ComFB offers its binder a helical surface of mixed character. Small and greasy side chains form an apolar patch, while acidic residues crowd one side and recur among the polar groups. A binder has to bury oily surface in the patch and also answer the negative charges, without putting the wrong group in either place. The target is competence protein ComFB, from the FCB group, and the binder is an antibody Fv.

Structures and outcomes here are all computed: each result is a modelled shift in binding, and none has been measured.

Target, ComFB: MKSKLHNYIEDLIWEHIEEELKLWKDICICDQCRLNIAAHVLNHTKPRYYATQNGYSHYVHDSQSGEQLVADVTLGITAAIRVVAKSPNHDSTLGSE
Starting Fv, heavy and light chains: VH: DVKLVESGGGLVKLGGSLKLSCAASGFTFSDYVMSWVRQTPEKRLELVATIGRLGDFSYHPDTMKGRFTISRDNAKNTLYLQMSSLKSEDTALYYCARWSDSAFGGLGYWGQGTTLTVSS VL: DVVMTQTPLSLPVSLGDPASISCRSSQSIDDSRGIKYLHWYLQKPGQSPKLLIYKTSNRASGVPDKFSGSGSGTDFTLKISRVEAEDQGVYFCSQFYSPRTTFGGGTKLEIK

Co-folded model of the target and the binder:
């Protein structure tokens, strides 16, 4: 059940985060920092949940609203990188690099 | 018609503060990402800050770090730039700009700008 | 940051002649799908900048088809097929690959 509920914002984060990270120098890009970036964006964005292919297709094919949503998510990733890179949180109990 | 009108510029002493405003009309303000861009006396263009549609996310270059804060009030259709610790290199014409309809398709609309002059 | 370098800085052109302006980025600005976030603006004397070409080759609304853009990776070109007096001004390129937008130094086009 848990793996069948999705947030379209999370899908967009994973689609775009690597391109955004390429533009930064001298920052930690370990898996934990990627997760912290994604969590920061998700906590500051209105969610777009779906559980069916129809729901997914709705978000993907909404061209006008979708373009501005991609812009928001990418801006969110950039803002989150700045926050996480300034104070990396490599929790030893979670096994970060 | 999309219209962006900046205001609040003027003459400010080194280390001073000033808040710029941009009144927007002719479009649904809350649907668009907004930016401030400045033009130096040498005519170079520099991004100052960008803010997301709901004001949740913002970005500014490191050169503006800690001195400038972008904000918006969607109920008033107004974009703001709070500036502090002003330096002589902040002297410029400050433009309000709306992102285009296409994601990352550039700054589709620009205001006339408002001038900030920083003097000693 | 991505540094944008424009050449020439000054471009005197005879009325009716073609013009070409080059923009080079310090790193590739193509995304993983090959979309190129390189834009051109024209700032006419006494006016604010106006979007001319977006995503390398798309004309903004109301822009005549004498303006065309091309390029990929780090090398981009704006072409004007026949220069007229109203085309005078400063042309800026800009990368908008992410919210970390940067601009070229500008190319001043004048009728000689």

The prefixes H: and L: mark the binder's heavy and light chains, numbered sequentially along each chain; residues without a prefix belong to ComFB. The apolar patch centers on Leu75, Ala71, Ala79 and Leu23, and the acids include Glu15, Glu19, Glu20, Glu67 and Asp72. In the starting model, H:Phe57 fills much of the patch, H:Arg53 pairs with Asp72, and L:Tyr97 hydrogen-bonds to Glu19. Each mutant below is compared with the incumbent, the best design so far.

## H:59 and L:31

This mutant combines H:tyrosine 59 to glutamine, in CDR-H2, with L:aspartate 31 to histidine, in CDR-L1. It is expected to bind about as well as the incumbent, which stays. H:Tyr59 rests on Thr78, whereas H:Gln59 rests on neighboring Ala79. L:Asp31 only grazes Glu19, and L:His31 makes fuller contact with it. Trading an acid for histidine beside a glutamate probably eases repulsion, but any benefit is too small to show in the pair.

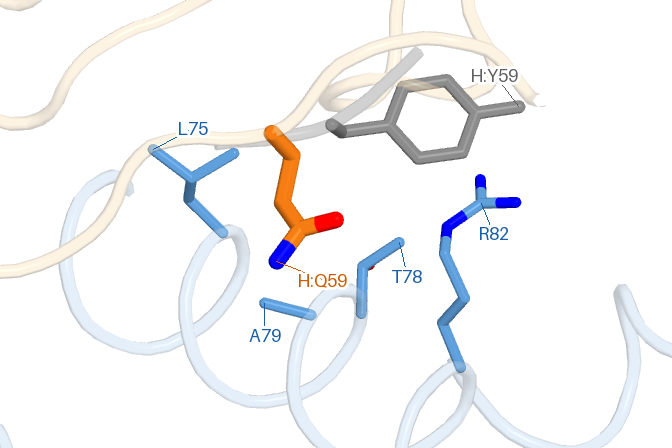
H:tyrosine 59 to glutamine near Leu75, Thr78, Ala79 and Arg82, with the old side chain gray, the new one orange and ComFB residues blue. Throughout, dashed lines are the polar contacts of just the one model drawn; the discussion ignores those that don't recur across predictions.

## H:101

The single replacement is H:aspartate 101 to histidine, in CDR-H3. The mutant is expected to be a weaker binder, so the incumbent stays. H:Asp101 makes a hydrogen bond to Gln68 through its backbone. With histidine, the model finds no reliable placement at the interface. Because that bond comes from the backbone rather than the side chain, the contacts alone do not explain the loss.

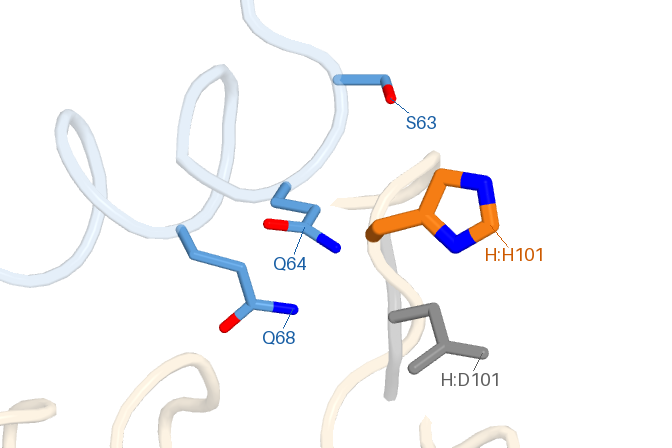
H:aspartate 101 to histidine, with Ser63, Gln64 and Gln68 of ComFB.

## H:51, H:57, H:101 and L:97

Four replacements come together: H:isoleucine 51 to leucine and H:phenylalanine 57 to leucine in CDR-H2, H:aspartate 101 to asparagine in CDR-H3, and L:tyrosine 97 to asparagine in CDR-L3. Together they are expected to reduce affinity, and the incumbent stays. H:Phe57 spans Val41, His44, Leu75, Gly76 and Ala79, while L:Tyr97 bonds to Glu19 and covers Leu23. The mutant's interface is not predicted reliably, so its new contacts cannot be read. Leucine and asparagine offer less apolar surface than the two aromatics, a plausible but unisolated cause.

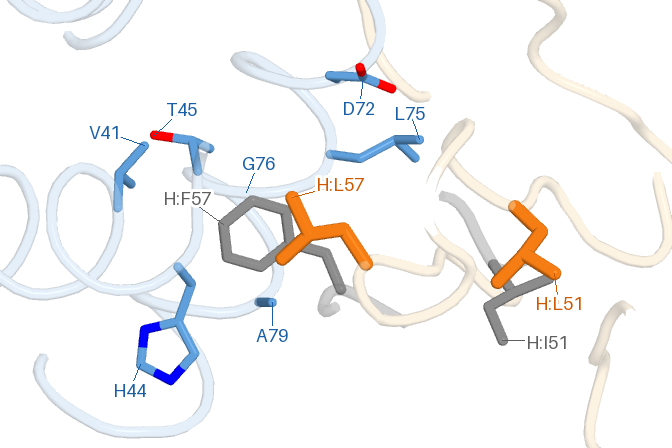
H:phenylalanine 57 to leucine and H:isoleucine 51 to leucine, beside Val41, His44, Thr45, Asp72, Leu75, Gly76 and Ala79.

## H:56

Here H:aspartate 56, in CDR-H2, changes to valine. The replacement is expected to enhance affinity, and the mutant becomes the incumbent. The aspartate merely brushes His44; the valine lies firmly against it. Elsewhere, H:Tyr32 now touches Gln68, and H:Phe104 meets Glu67 through both packing and a backbone hydrogen bond. A small apolar side chain probably suits this spot better than a charged one with no partner.

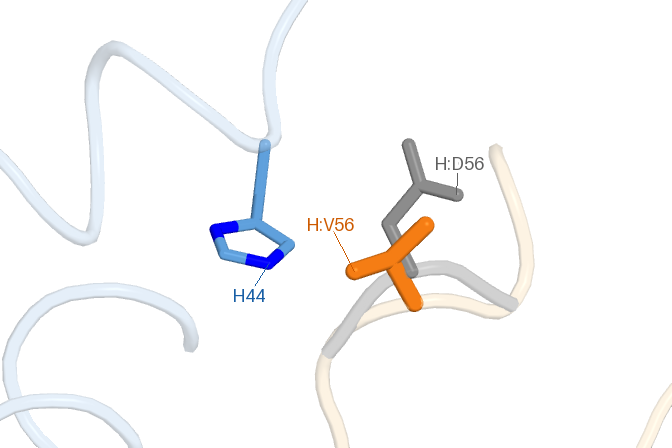
H:aspartate 56 to valine, facing His44.

## H:54, H:57, H:103 and L:98

The replacements are H:leucine 54 to glutamate and H:phenylalanine 57 to valine in CDR-H2, H:alanine 103 to tyrosine in CDR-H3, and L:serine 98 to histidine in CDR-L3. This mutant is expected to be a weaker binder, and the incumbent stays. It does gain contacts: H:Glu54 pairs with Arg48 and bonds to the backbone of Lys46, and H:Tyr103 reaches Val70 and Thr74. But H:Val57 barely reaches Ala79, where H:Phe57 covered most of the patch; H:Val56 leaves His44; and L:98 gives up hydrogen bonds to Glu20 and Thr74 for contact with Leu23. Valine is probably too small to fill the phenylalanine's place, though the group does not isolate that effect.

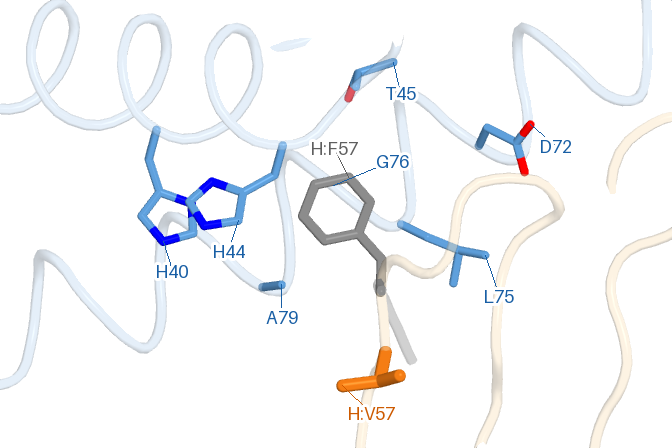
H:phenylalanine 57 to valine, among His40, His44, Thr45, Asp72, Leu75, Gly76 and Ala79.

## L:29 and L:97

Two light-chain replacements are paired: L:isoleucine 29 to valine in CDR-L1 and L:tyrosine 97 to arginine in CDR-L3. The pair is expected to be a stronger binder and becomes the incumbent. L:29 has no steady contact with ComFB before or after. L:Tyr97 bonds to Glu19 and covers Leu23; L:Arg97 keeps only the contact with Leu23. The listed contacts therefore do not explain the gain, although a positive charge near Glu19 and Glu20 is a reasonable guess.

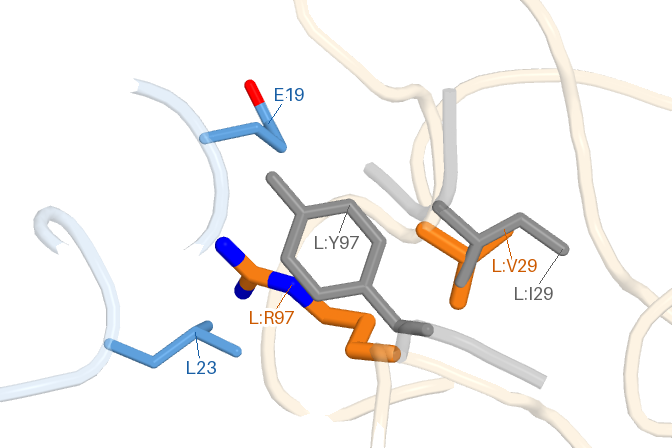
L:tyrosine 97 to arginine and L:isoleucine 29 to valine, with Glu19 and Leu23.

## H:101, H:102, L:30 and L:97

This mutant carries H:aspartate 101 to tyrosine and H:serine 102 to asparagine in CDR-H3, L:aspartate 30 to glutamate in CDR-L1, and L:arginine 97 to lysine in CDR-L3. It is expected to be a far weaker binder, so the incumbent stays. H:Tyr101 turns to Gln64, H:102 stays at the edge of Glu67, and L:30 touches nothing steadily. L:Lys97 keeps the positive charge but loses Leu23. H:Tyr32 and the backbone of H:Trp99 also let go of Gln68. Charge alone may not be enough at L:97, but four changes share this result.

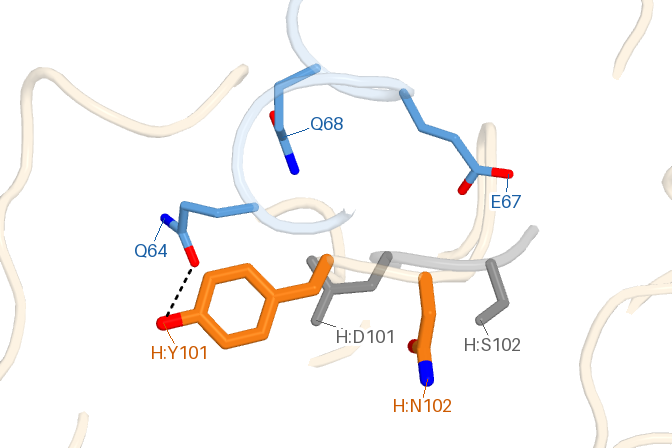
H:aspartate 101 to tyrosine and H:serine 102 to asparagine, near Gln64, Glu67 and Gln68.

## H:33, H:99, H:104 and L:34

The replacements are H:valine 33 to tyrosine in CDR-H1, H:tryptophan 99 to leucine and H:phenylalanine 104 to asparagine in CDR-H3, and L:glycine 34 to proline in CDR-L1. Affinity is expected to improve, and this mutant is the new incumbent. H:Tyr33 keeps the backbone hydrogen bond to Gln68 and adds contact with Ala71 and Leu75. H:Leu99 also keeps its backbone bond to Gln68, but shifts from Ala71 onto Gln68. H:Asn104 loses most of the phenylalanine's contacts, and L:34 has none. The larger aromatic at H:33 probably helps cover the patch, though its share of the gain is unknown.

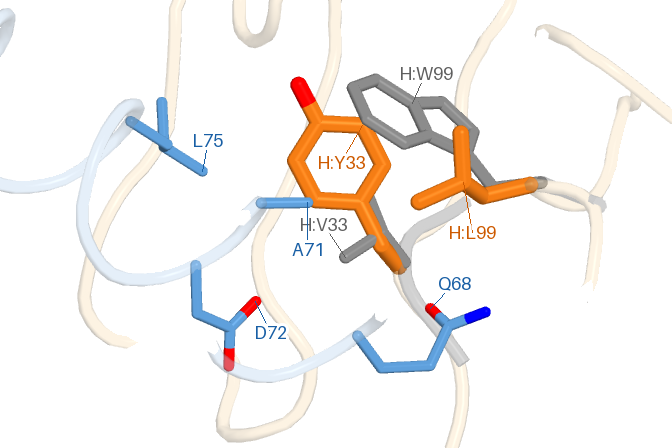
H:valine 33 to tyrosine and H:tryptophan 99 to leucine, with Gln68, Ala71, Asp72 and Leu75.

## H:52, H:58, L:33 and L:99

In CDR-H2, H:glycine 52 and H:serine 58 both change to leucine; in CDR-L1, L:arginine 33 changes to isoleucine; in CDR-L3, L:proline 99 changes to lysine. The combination is expected to reduce affinity greatly, and the incumbent stays. H:Gly52 and H:Ser58 sit lightly near Leu75, and L:Pro99 lies against Leu75 and Thr78. No dependable interface is predicted for the mutant. A charged lysine is probably a poor substitute for proline on Leu75, but the loss cannot be assigned to it.

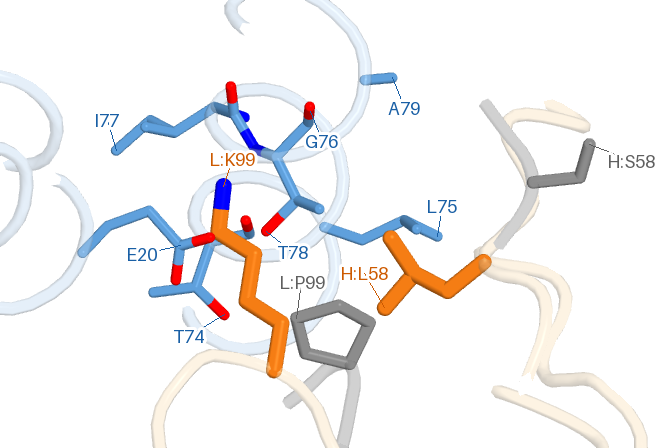
L:proline 99 to lysine and H:serine 58 to leucine, laid onto the earlier design's pose, near Glu20, Thr74, Leu75, Gly76, Ile77, Thr78 and Ala79.

## H:33, H:57, H:99 and L:31

This mutant brings H:tyrosine 33 to proline in CDR-H1, H:phenylalanine 57 to tyrosine in CDR-H2, H:leucine 99 to glycine in CDR-H3, and L:aspartate 31 to serine in CDR-L1. It is expected to be a far weaker binder; the incumbent stays. The old residues cover Ala71 and Leu75 from H:33, the wider patch from H:57, and Gln68 from H:99, while L:Asp31 faces the like charge of Glu19. What replaces these contacts is unclear, since the predicted placement is unreliable. Losing the aromatic ring at H:33 may contribute.

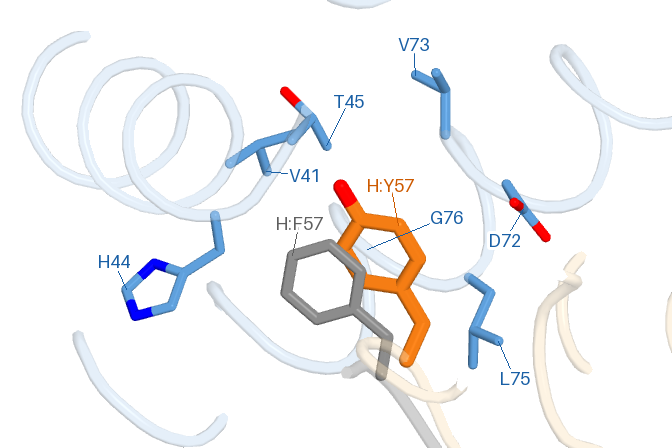
H:phenylalanine 57 to tyrosine, laid onto the earlier design's pose, with Val41, His44, Thr45, Asp72, Val73, Leu75 and Gly76.

## H:56, H:57, H:99 and L:97

Four replacements are made: H:valine 56 to tyrosine and H:phenylalanine 57 to arginine in CDR-H2, H:leucine 99 to threonine in CDR-H3, and L:arginine 97 to tyrosine in CDR-L3. A large drop in affinity is expected, and the incumbent stays. It holds His44 with H:Val56, the apolar patch with H:Phe57, Gln68 with H:Leu99, and Glu19 through a salt bridge from L:Arg97. The mutant has no trustworthy interface to set against this. Putting arginine's charge into the patch at H:57 is a likely problem, though not a proven one.

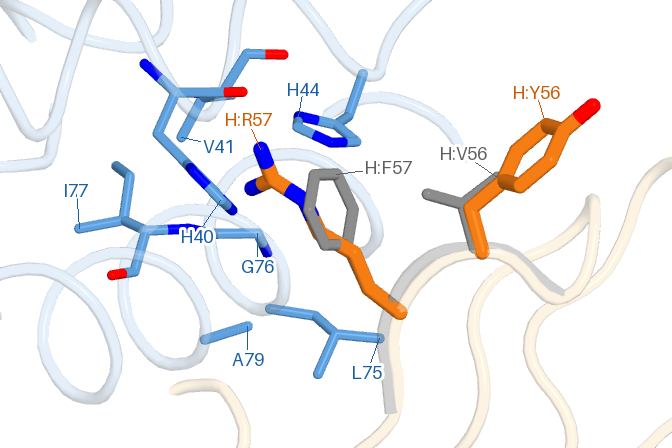
H:phenylalanine 57 to arginine and H:valine 56 to tyrosine, laid onto the earlier design's pose, near His40, Val41, His44, Leu75, Gly76, Ile77 and Ala79.

## L:96

One replacement is made, L:phenylalanine 96 to tyrosine, in CDR-L3. On its own it is expected to reduce affinity greatly, so the incumbent stays. Neither side chain touches ComFB steadily. Across the interface, H:Tyr33 gains hydrogen bonds to Asp72 but loses its backbone bond to Gln68, H:Tyr32 leaves Gln68, and H:Arg53 leaves Leu69. These mixed shifts do not explain so large a loss.

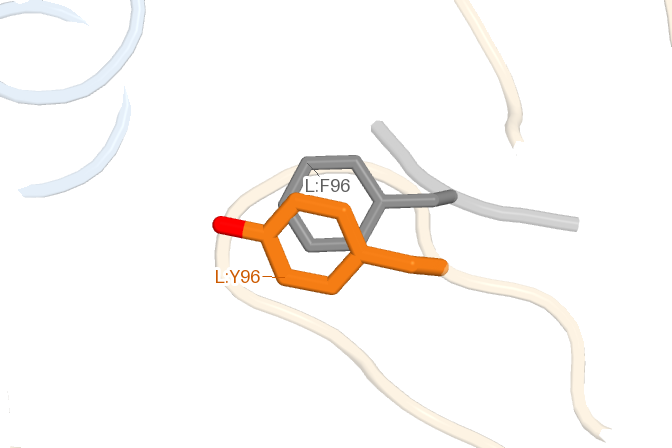
L:phenylalanine 96 to tyrosine, with no ComFB residue close enough to be drawn.

## L:37

L:tyrosine 37, in CDR-L1, becomes arginine. The mutant is expected to match the incumbent closely, and the incumbent stays. The tyrosine has no steady contact, while the arginine forms a salt bridge with Glu19. Meanwhile, H:Arg53 loses its contact with Leu69. Opposite charges explain the new pairing, but L:Arg97 already pairs with Glu19, so a second arginine may add little.

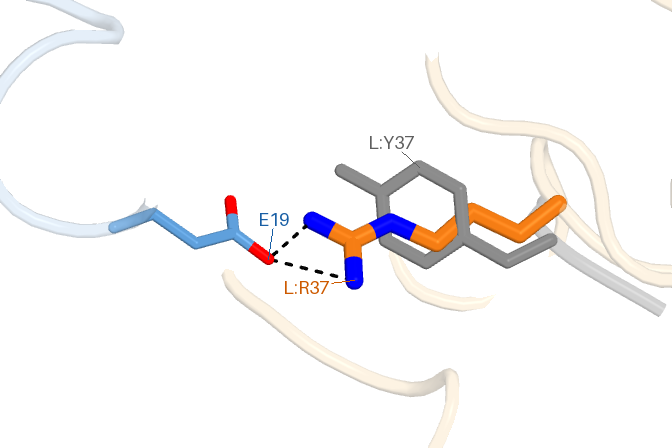
L:tyrosine 37 to arginine, with Glu19.

## H:59, H:99, H:101 and L:97

The replacements are H:tyrosine 59 to phenylalanine in CDR-H2, H:leucine 99 to aspartate and H:aspartate 101 to glycine in CDR-H3, and L:arginine 97 to serine in CDR-L3. This group is expected to be a far weaker binder, leaving the incumbent in place. H:Tyr59 lies on Thr78 and Arg82, H:Leu99 on Gln68, and L:Arg97 pairs with Glu19; H:Asp101 is peripheral. The mutant's own contacts are not reliably predicted. Serine cannot supply the charge that pairs with Glu19, which probably accounts for part of the loss.

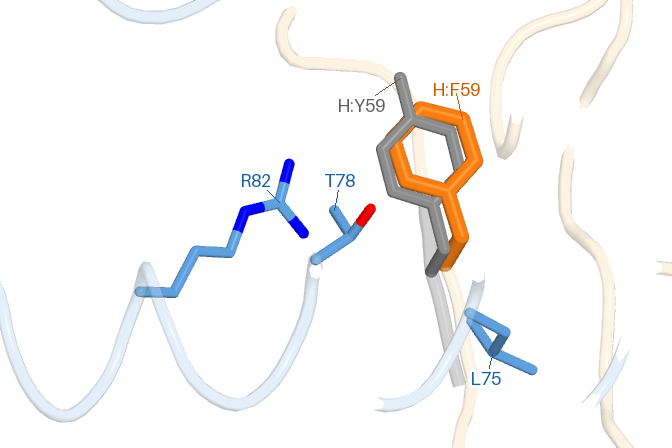
H:tyrosine 59 to phenylalanine, laid onto the earlier design's pose, beside Leu75, Thr78 and Arg82.

## H:53, H:101, L:97 and L:100

This mutant combines H:arginine 53 to glycine in CDR-H2, H:aspartate 101 to serine in CDR-H3, and, in CDR-L3, L:arginine 97 to aspartate and L:arginine 100 to lysine. It is expected to bind far more weakly, and the incumbent stays. The three arginines pair with Asp72, Glu19 and Glu20 respectively, and L:Arg100 also covers Leu23. No reliable contacts replace them in the model. Removing positive charge that faces acids, and adding an acid at L:97, probably hurts.

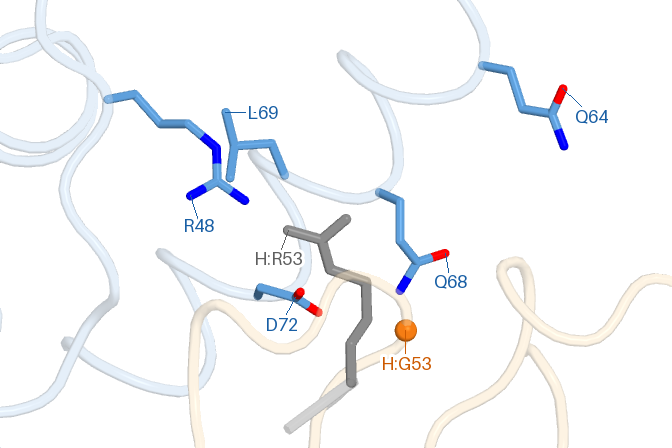
H:arginine 53 to glycine, among Arg48, Gln64, Gln68, Leu69 and Asp72.

## H:52, H:107, L:37 and L:96

The four replacements are H:glycine 52 to aspartate in CDR-H2, H:leucine 107 to methionine in CDR-H3, L:tyrosine 37 to arginine in CDR-L1, and L:phenylalanine 96 to tyrosine in CDR-L3. Together they are expected to enhance affinity, and the mutant becomes the incumbent. H:Asp52 stays near Leu75, and H:107 and L:96 make no steady contact. L:Arg37 now pairs with Glu67. H:Tyr33 trades its backbone bond to Gln68 for a hydrogen bond to Asp72, and H:Arg53 gains one to Gln68. The new charge pair may help, but nothing here shows why L:Tyr96 is tolerated in this company and not alone.

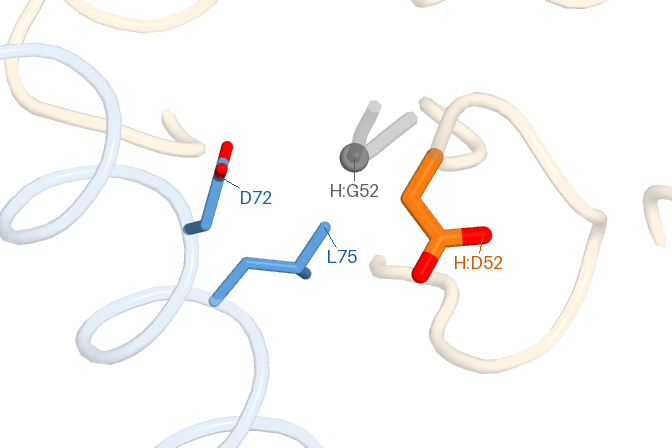
H:glycine 52 to aspartate, with Asp72 and Leu75.

## H:33, H:56, L:34 and L:97

This mutant has H:tyrosine 33 to isoleucine in CDR-H1, H:valine 56 to aspartate in CDR-H2, L:proline 34 to glycine in CDR-L1, and L:arginine 97 to tyrosine in CDR-L3. It is expected to be a far weaker binder, and the incumbent stays. H:Ile33 touches Ala71 and Asp72 but loses the hydrogen bond to Asp72. H:Asp56 barely meets His44. L:Tyr97 bonds to His16 and touches Thr74, giving up the arginine's salt bridge with Glu20. L:34 stays out of contact. Isoleucine's lack of a polar group explains the lost bond at H:33, but not how much each change costs.

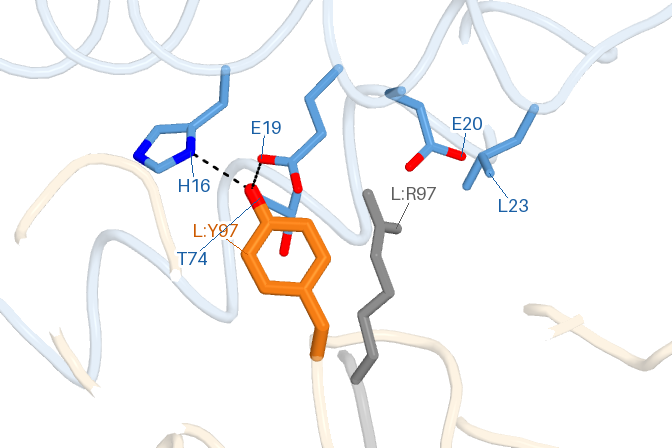
L:arginine 97 to tyrosine, near His16, Glu19, Glu20, Leu23 and Thr74.

## H:58 and H:102

The pair is H:serine 58 to phenylalanine, in CDR-H2, and H:serine 102 to glycine, in CDR-H3. Affinity is expected to fall sharply, and the incumbent stays. The side chain of H:Ser102 hydrogen-bonds to the backbone of Gln68 and to Asp72; H:Gly102 only skims Ala71. H:Phe58 gains no firm contact, and H:Arg53 loses its hydrogen bond to Gln68. Glycine has no side chain to make the serine's bonds, a likely part of the cost.

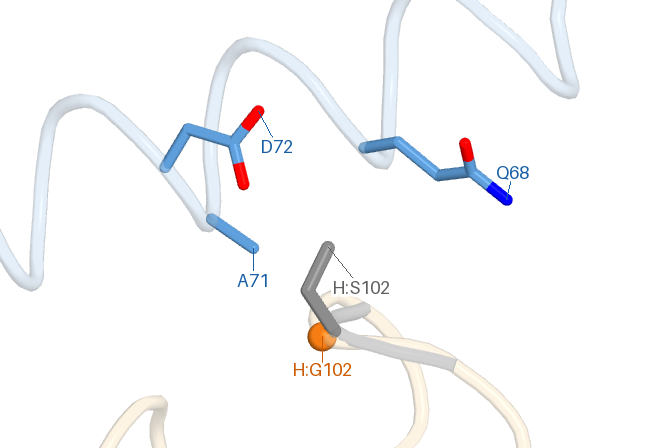
H:serine 102 to glycine, with Gln68, Ala71 and Asp72.

## The resulting design and what ComFB wants

The best design overall is the mutant that combines H:Asp52, H:Met107, L:Arg37 and L:Tyr96 with the replacements carried forward before it. It is expected to be a far stronger binder than the starting Fv.

Final Fv, heavy and light chains: VH: DVKLVESGGGLVKLGGSLKLSCAASGFTFSDYYMSWVRQTPEKRLELVATIDRLGVFSYHPDTMKGRFTISRDNAKNTLYLQMSSLKSEDTALYYCARLSDSANGGMGYWGQGTTLTVSS VL: DVVMTQTPLSLPVSLGDPASISCRSSQSVDDSRPIKRLHWYLQKPGQSPKLLIYKTSNRASGVPDKFSGSGSGTDFTLKISRVEAEDQGVYFCSQYRSPRTTFGGGTKLEIK

The predictions favor an apolar center on the heavy chain. H:57 appears to want phenylalanine over Leu75, Gly76 and Ala79: leucine, valine, tyrosine and arginine all appear in weaker mutants, though never alone. H:56 favors a small apolar group against His44, and valine's advantage over aspartate there is isolated. H:33 seems to suit tyrosine, which can cover Leu75 and bond to Asp72; proline and isoleucine appear only in losing groups.

Around that center, the predictions favor positive charge facing the acids. H:Arg53 pairs with Asp72, while L:Arg97 and L:Arg100 pair with Glu20. At L:97, every departure from arginine falls in a far weaker group, lysine included. L:Arg37 pairs with Glu67 in the final model, but alone it brings no clear gain. H:Ser102 is worth keeping for its bonds to Gln68 and Asp72, and H:101 is best left as aspartate, since histidine alone weakens the prediction. H:59 looks more forgiving, at least toward glutamine.

What to avoid follows, with due doubt because most losses come from groups: charge in the apolar patch, acids facing Glu19 and Glu20, and bulky apolar groups at H:58. L:96 calls for caution, because its effect depends on the changes around it.

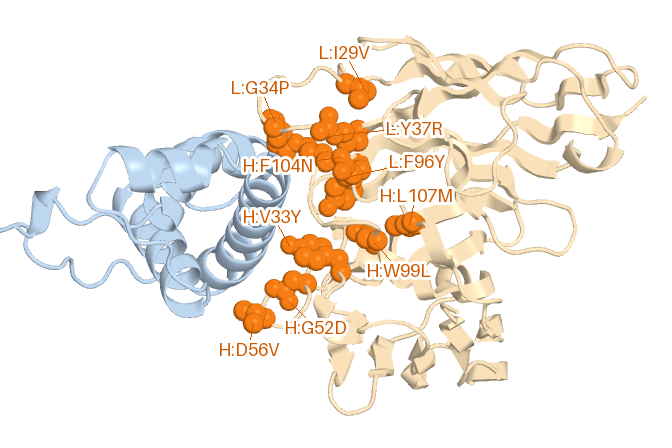
The whole final complex, with ComFB pale blue, the Fv pale orange and the side chains that differ from the start shown as orange spheres.